A binder at this site on a GNAT family N-acetyltransferase from Actinomycetota faced a chemically mixed surface. Aromatic and aliphatic side chains lay beside a glycine-rich loop that offered mostly backbone, with acidic and amide groups nearby. All structures and binding effects described here were computed, not measured.

Target sequence: MIVDRGRNVGVGSISFHGGPDERGMVEIGLGIAQTEQGQGFATEALSGMWDWAATQADVKLLRYTVSPENLPSIAIIKKFGFPLVGEQIDEEDGLELIYEISVEDYLTSAVE

Starting binder sequence: SLSFEDFENLSPEEIEELIEEFKERLEELEEERPEMRGLVSSLAFTYKGLRDLLREGASPRLIATFAFILYAALSSFYN

The predicted pose of the binder on its target:
Amino acid sequence: MIVDRGRNVGVGSISFHGGPDERGMVEIGLGIAQTEQGQGFATEALSGMWDWAATQADVKLLRYTVSPENLPSIAIIKKFGFPLVGEQIDEEDGLELIYEISVEDYLTSAVE
Amino acid sequence: SLSFEDFENLSPEEIEELIEEFKERLEELEEERPEMRGLVSSLAFTYKGLRDLLREGASPRLIATFAFILYAALSSFYN
């Protein structure tokens, strides 16, 4: 049986923030990845998560939220090229940038 | 203590056992903590991904990604 480990692993701070909402939007949140090893795993994890989510019939929009102070996460999202569509203020986390792309556009850009 | 690498090294049979264990823990969480229904719904989405990827013969690394995400979330609740 697998034994419990702490939360402090490179990919352990990535999660879906629920399934698709009424718009078909799925959001992934990323915690701070402090190492190069964590950044590489995070990039692979995000790619796989979005590729899989894009195959789901009820998923239409992919969203990634990130603090502008989280430079490792910003570097990661720049690789995917999601457009910046807005900002939000979280009471606990402060300013967050909102990157969002339609599944249609995501699949078109992945083909290129 | 389990790392991402530990999940990558699991055999298909071990992954099937994990899938059943994750299912049981999600059902327990839903029954015992109905106030956490939103979290359970979120984890159910990841669980569906794990099952889909295993059935499709996805790479061990991708399967391990979904399994690790489920493990980390469930472990934080249980421990």
């Amino acid at each position: 049986m697998i034994v419990d480990r702490g939360r402090n692993v490179g990919v352990g701070s990535i999660s879906f923030h629920g399934g698709p909402d009424e718009r078909g939007m799925v959001e992934i949140g990323l915690g701070i990845a402090q190492t190069e090893q964590g950044q590489g795993f995070a990039t692979e994890a995000l790619s796989g998560m979005w590729d899989w989510a894009a195959t789901q019939a009820d998923v239409k929009l992919l969203r990634y939220t990130v603090s502008p102070e989280n430079l490792p996460s910003i570097a990661i999202i720049k690789k995917f090229g999601f457009p910046l569509v807005g900002e939000q203020i979280d009471e606990e986390d402060g300013l967050e940038l909102i990157y969002e792309i339609s599944v249609e556009d995501y699949l078109t850009s992945a083909v290129e | 203590s389990l790392s991402f690498e530990d999940f990558e090294n699991l055999s298909p049979e071990e992954i099937e056992e994990l899938i059943e264990e994750f299912k049981e823990r999600l059902e327990e969480l839903e029954e015992e903590r109905p106030e956490m229904r939103g979290l359970v719904s979120s984890l159910a989405f990841t669980y569906k991904g794990l099952r889909d990827l295993l059935r499709e013969g996805a790479s061990p690394r991708l399967i391990a990604t979904f399994a690790f995400i489920l493990y980390a979330a469930l472990s934080s609740f249980y421990n």

The starting binder met the target through its third and fourth helices. Below, target residues are always identified as such, and all others belong to the binder.

## Round 1

I69->V ranked about the same as the starting design and was not kept. Both side chains rested against target M49 from helix 4. Although the binder shifted, this contact apparently did not need isoleucine's extra carbon.

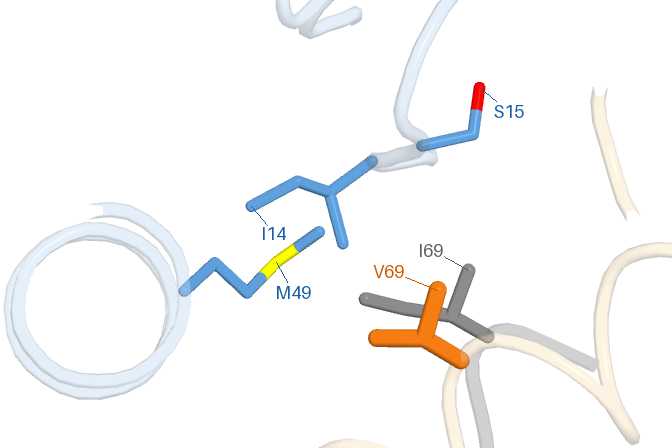
I69->V near target I14, S15 and M49, with the old side chain gray, the new one orange and target residues blue. In every panel, a dashed line is a polar contact in that particular model; only those that persist from model to model count as bonds in the text.

## Round 2

S3->Q/L10->V/F45->I was expected to be a far weaker binder. F45, in helix 3, had nestled among target F16, G19, P20, V26 and W52, whereas the two loop residues had no lasting contacts. The variant could not be placed reliably. Loss of the ring was the likeliest cause, though it was not tested alone.

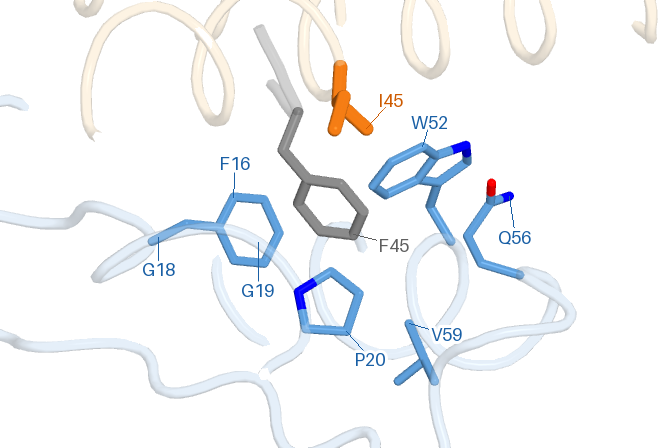
F45->I, laid onto the earlier design's pose, near target F16, P20 and W52.

## Round 3

L18->V/E21->I/R61->Y left predicted affinity essentially unchanged and was set aside. The two helix 2 positions made no steady contact with the target. In helix 4, tyrosine gave up arginine's salt bridge to target E44 but still lay against that residue, suggesting that the charge pair was dispensable.

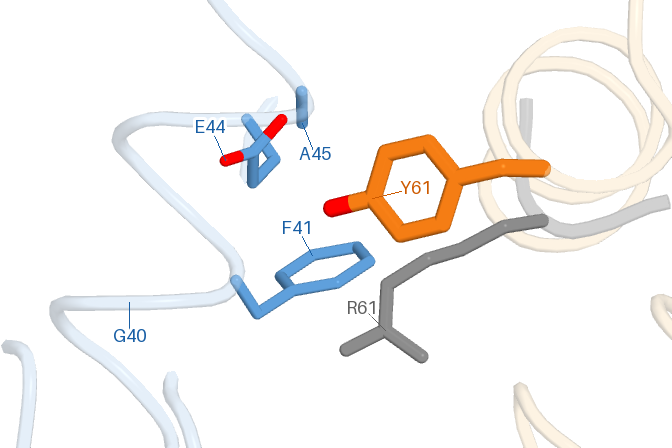
R61->Y near target F41, E44 and A45.

## Round 4

R25->K/F45->I/Y71->R ranked worse. Positions 25 and 71 formed no stable contacts before or after. Isoleucine still reached target F16, G19 and W52 but lost target P20 and V26. A short, branched side chain probably could not span this hollow as a flat ring did, although the other mutations may have contributed.

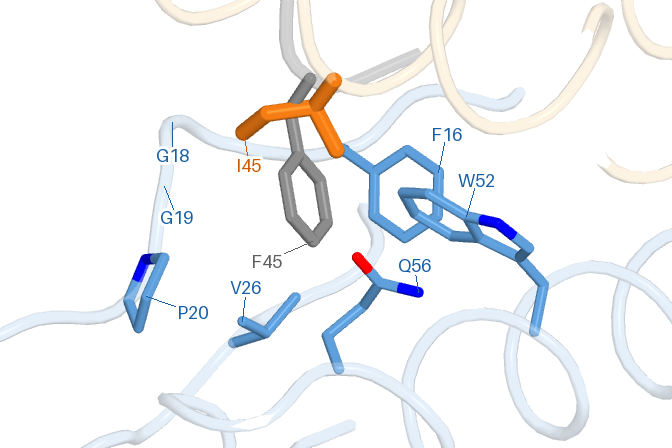
F45->I near target F16, G19, P20, V26 and W52.

## Round 5

F45->Y/R61->E/F68->A was expected to reduce affinity. Tyrosine preserved the ring's contacts and added target G18, while A68 only grazed target V11. E61 replaced the salt bridge with a negative charge close to target E44. Repulsion was a plausible cause, but the effects of the new hydroxyl and the lost ring at 68 could not be separated from it.

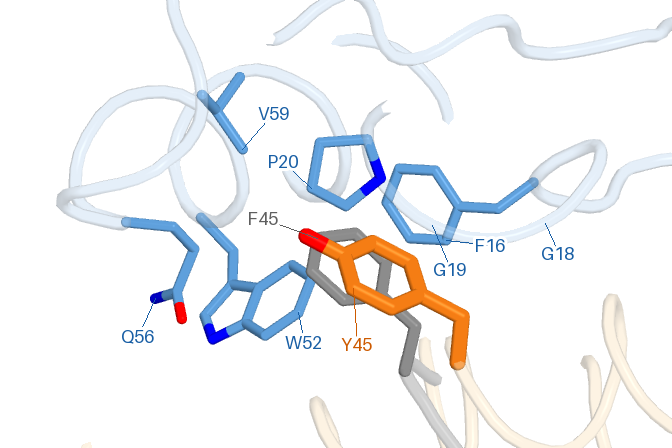
F45->Y near target F16, G18, P20 and W52.

## Round 6

The L2->Q/K48->H/L62->S variant was predicted to bind more weakly. K48, in helix 3, had lain along target W52 and hydrogen-bonded to target Q56, whereas the shorter histidine merely brushed the tryptophan. Serine at 62 lost leucine's contact with target G48, and position 2 had no steady partner. Either loss could have mattered.

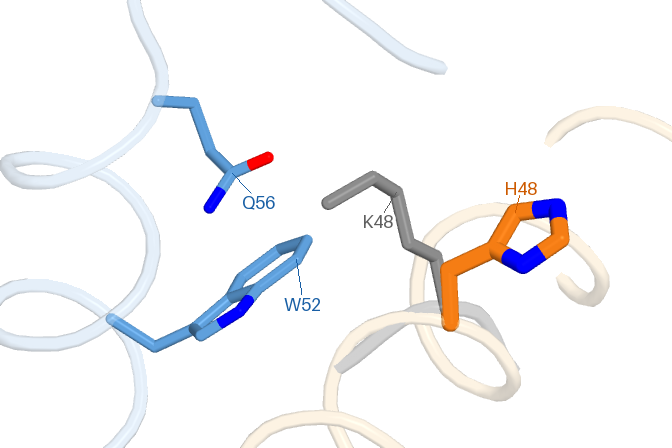
K48->H near target W52 and Q56.

## Round 7

M36->K/S41->E/T46->L ranked better and became the best design so far. In helix 3, T46 had scarcely reached target F16, but leucine settled against its ring. E41 lightly touched target G18 and G19, while K36 stayed clear of the interface. As the binder moved, F66 gained target G48 and I69 left target M49. Better nonpolar packing at 46 was a reasonable explanation, though this round did not isolate it.

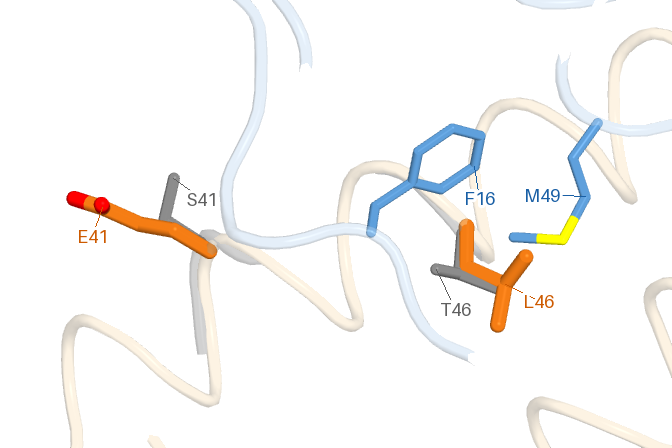
T46->L and S41->E, with target F16 and M49.

## Round 8

S42->N had no appreciable effect on the ranking and was not retained. From helix 3, serine had hydrogen-bonded to the backbone of target F16 and G18. Asparagine kept the bond to target G18 and leaned against target F16 and H17, perhaps an even trade.

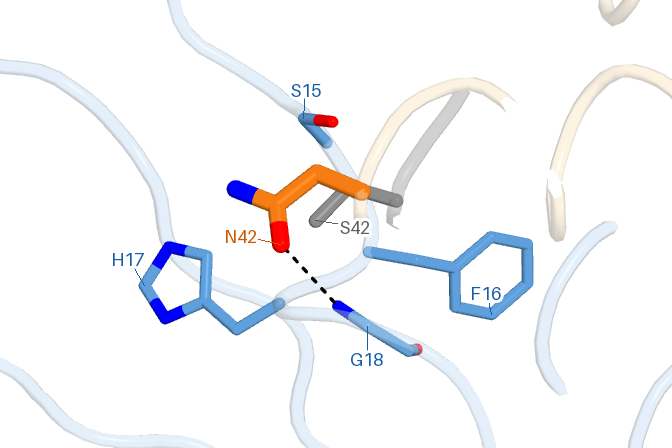
S42->N near target F16, H17 and G18.

## Round 9

S42->T was expected to reduce affinity sharply. No dependable binding arrangement emerged, even though threonine retained the hydroxyl that serine had offered to the target backbone. Since the larger asparagine had been tolerated, branching close to the main chain was a likelier problem than size.

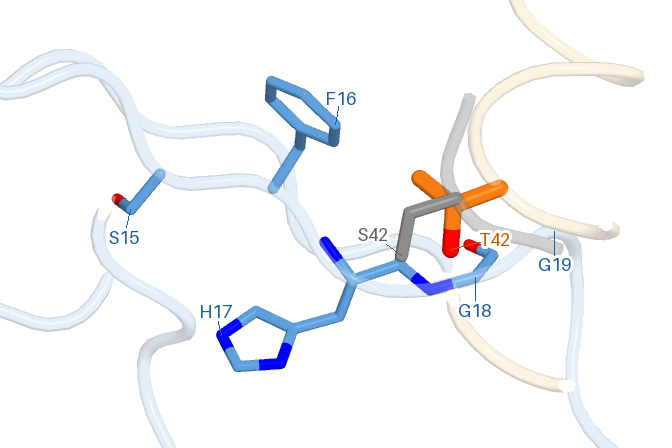
S42->T near target F16, H17, G18 and G19.

## Round 10

F4->E/D52->S/T65->V ranked far worse. F4 in helix 1 had contacted target F41, D52 had hydrogen-bonded to target W52, and T65 had sat against target A45. With all three changed, the binder's position became uncertain, and no single mutation could be blamed.

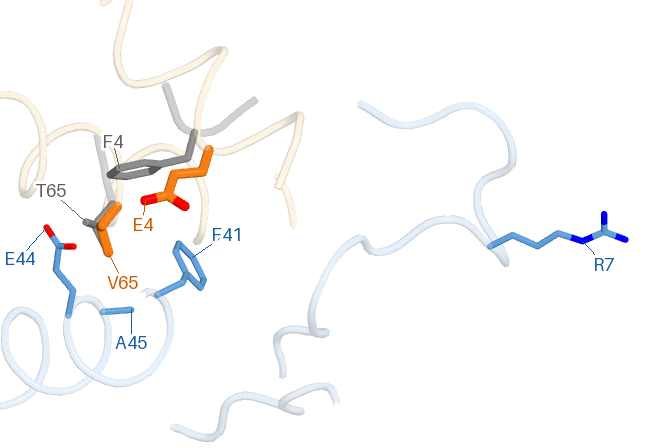
T65->V and F4->E, with target R7, F41, E44 and A45.

## Round 11

L46->K gave what was expected to be a much weaker binder. Lysine still touched target F16 and even hydrogen-bonded to its backbone. However, the interface rearranged, costing S42 its bond to that backbone, F66 its contact with target G48 and F68 its contact with target F41. New contacts elsewhere did not compensate, possibly because holding a charge in nonpolar surroundings was costly.

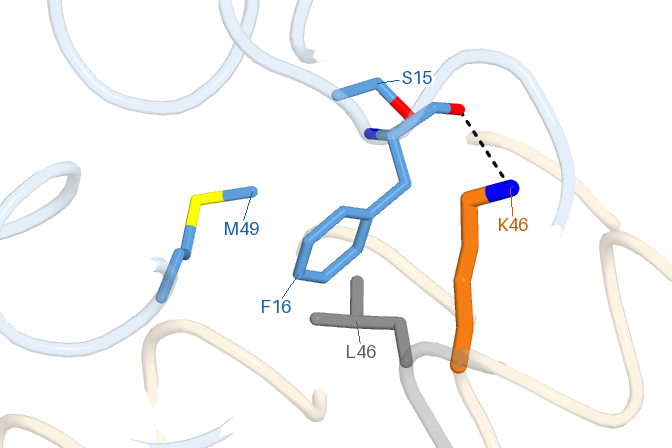
L46->K near target S15, F16 and M49.

## Round 12

With F45->I/F68->R/A72->Q, the design ranked far worse. It lost both the ring in the hollow between target F16 and W52 and the ring against target F41, while A72 had had no regular partner. No reliable complex was obtained, consistent with a need for aromatic packing but not proof of it at either position.

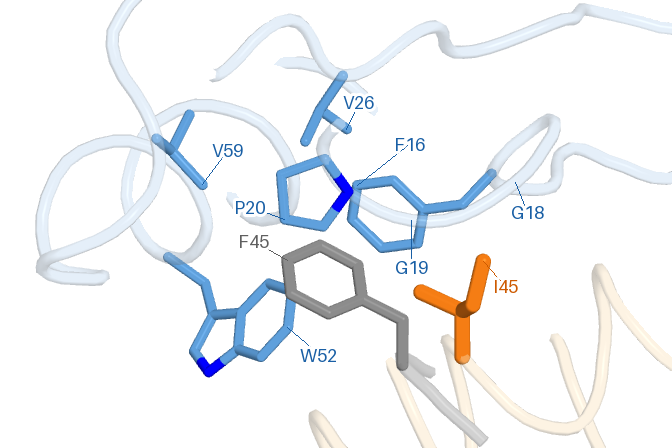
F45->I near target F16, P20, V26 and W52.

## Round 13

K48->W/G49->V/F68->M was expected to reduce affinity greatly. The mutations removed lysine's hydrogen bond to target Q56, added bulk where G49 skimmed target W52, and replaced the ring against target F41. The variant found no trustworthy placement, so crowding around the target tryptophan remained only one possible cause.

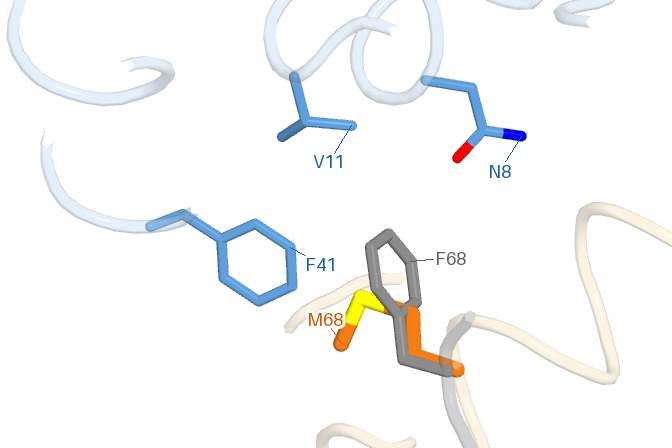
F68->M, laid onto the earlier design's pose, near target N8, V11 and F41.

## Round 14

S42->G was expected to enhance affinity and was carried forward as the best design so far. Glycine gave up serine's hydrogen bonds and only lightly touched target F16, G18 and G19. The binder repositioned, L53 left target W52, and G38 formed a backbone-to-backbone hydrogen bond with target G18. Removing the side chain probably let helix 3 approach the target loop more closely.

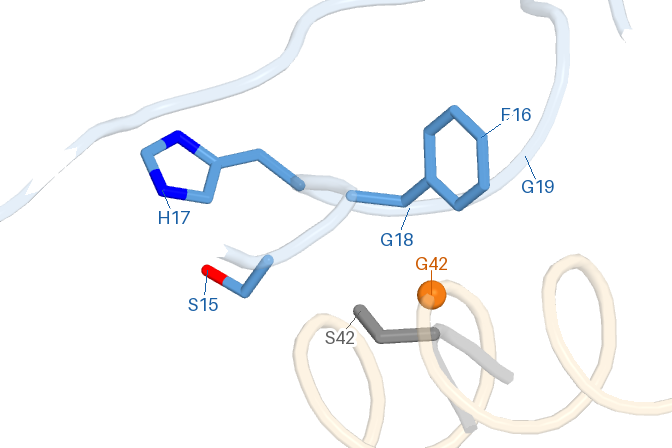
S42->G near target F16, H17, G18 and G19.

## Round 15

G49->L ranked far worse. Glycine had faced target W52 from helix 3, and with leucine there the complex could not be modelled with confidence. As with valine in round 13, there was probably too little room beside the indole ring.

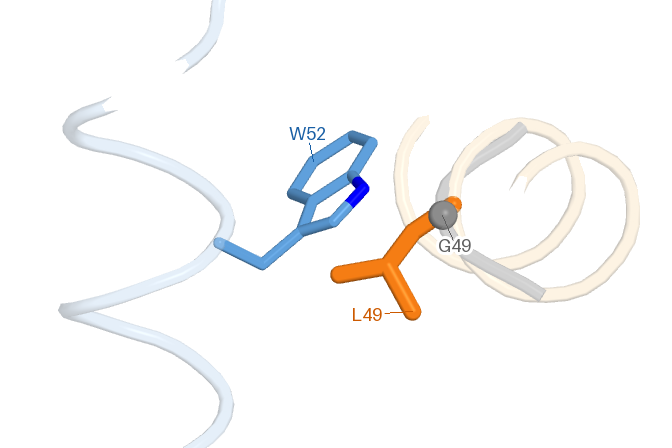
G49->L beside target W52.

## Round 16

F68->K was expected to yield a weaker binder. The phenylalanine, by then resting against target I2, gave way to a lysine that just grazed target V11 and F41. F4 also moved from target F41 to target V11. A flexible, charged chain seemed a poor substitute on this nonpolar patch.

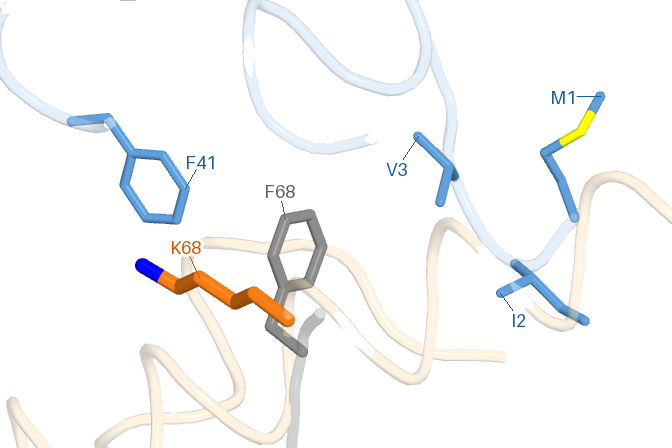
F68->K near target M1, I2, V3 and F41.

## Round 17

L43->M ranked level with the best design so far and was not adopted. Neither residue at this helix 3 position kept contact with the target, which fitted the neutral result of exchanging two nonpolar side chains.

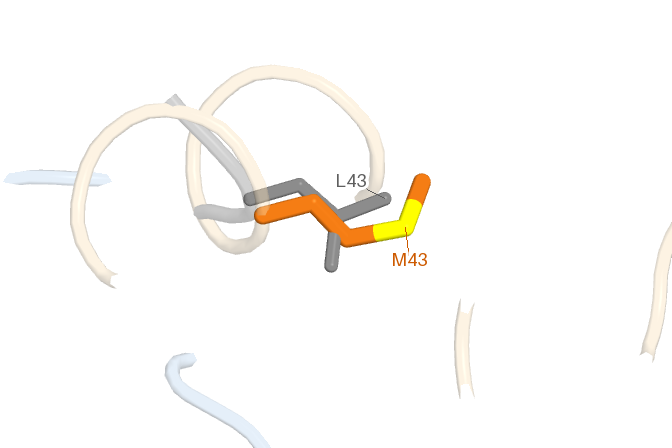
L43->M, with no target residue close enough to be drawn.

## Round 18

L46->V was expected to reduce affinity. Valine still met target F16, and I69 regained target M49, so the contacts alone did not explain the decline. Like the original threonine, valine is short and β-branched, and it may have filled the space or supported the helix less well than leucine.

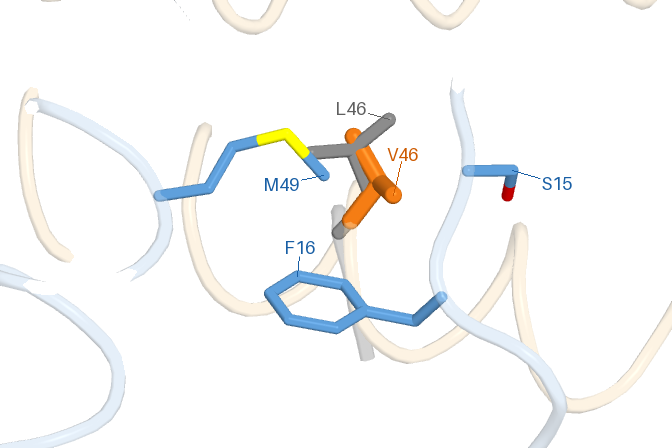
L46->V near target S15, F16 and M49.

## The resulting design

The best design overall came from round 14 and carried M36->K/S41->E/S42->G/T46->L. It ranked far better than the starting design, and its interface was predicted with confidence.

Final binder sequence: SLSFEDFENLSPEEIEELIEEFKERLEELEEERPEKRGLVEGLAFLYKGLRDLLREGASPRLIATFAFILYAALSSFYN

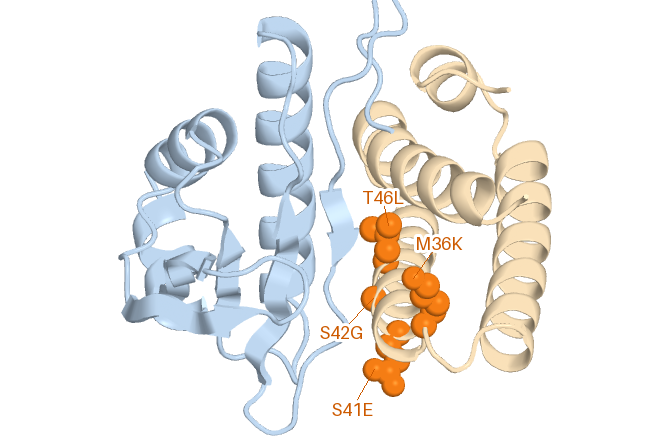
The whole final complex, with the target pale blue, the binder pale orange and side chains that differ from the start as orange spheres.

The predictions favored a nonpolar core around target F16 and W52. It comprised a ring at 45, leucine rather than valine or lysine at 46, and F66 against target G48, M49 and W52. Support for the ring at 45 came only from combined mutations, and F66 was never varied. At the edge, F68 was preferred to lysine against target I2, with F4 covering target F41.

Close approach appeared equally important. Glycine was favored at 49, opposite target W52, and at 42, where it accompanied a backbone hydrogen bond from G38 to target G18. Around the core, K48 and D52 hydrogen-bonded to target Q56 and W52, while L62 and T65 covered the target helix, although none was tested alone. R61 paired with target E44 but appeared replaceable by tyrosine.

The predictions argued against β-branching at 42 and 46, bulk at 49, and a positive charge at 46 or 68. Less certainly, they also disfavored isoleucine at 45 and an acidic side chain facing target E44.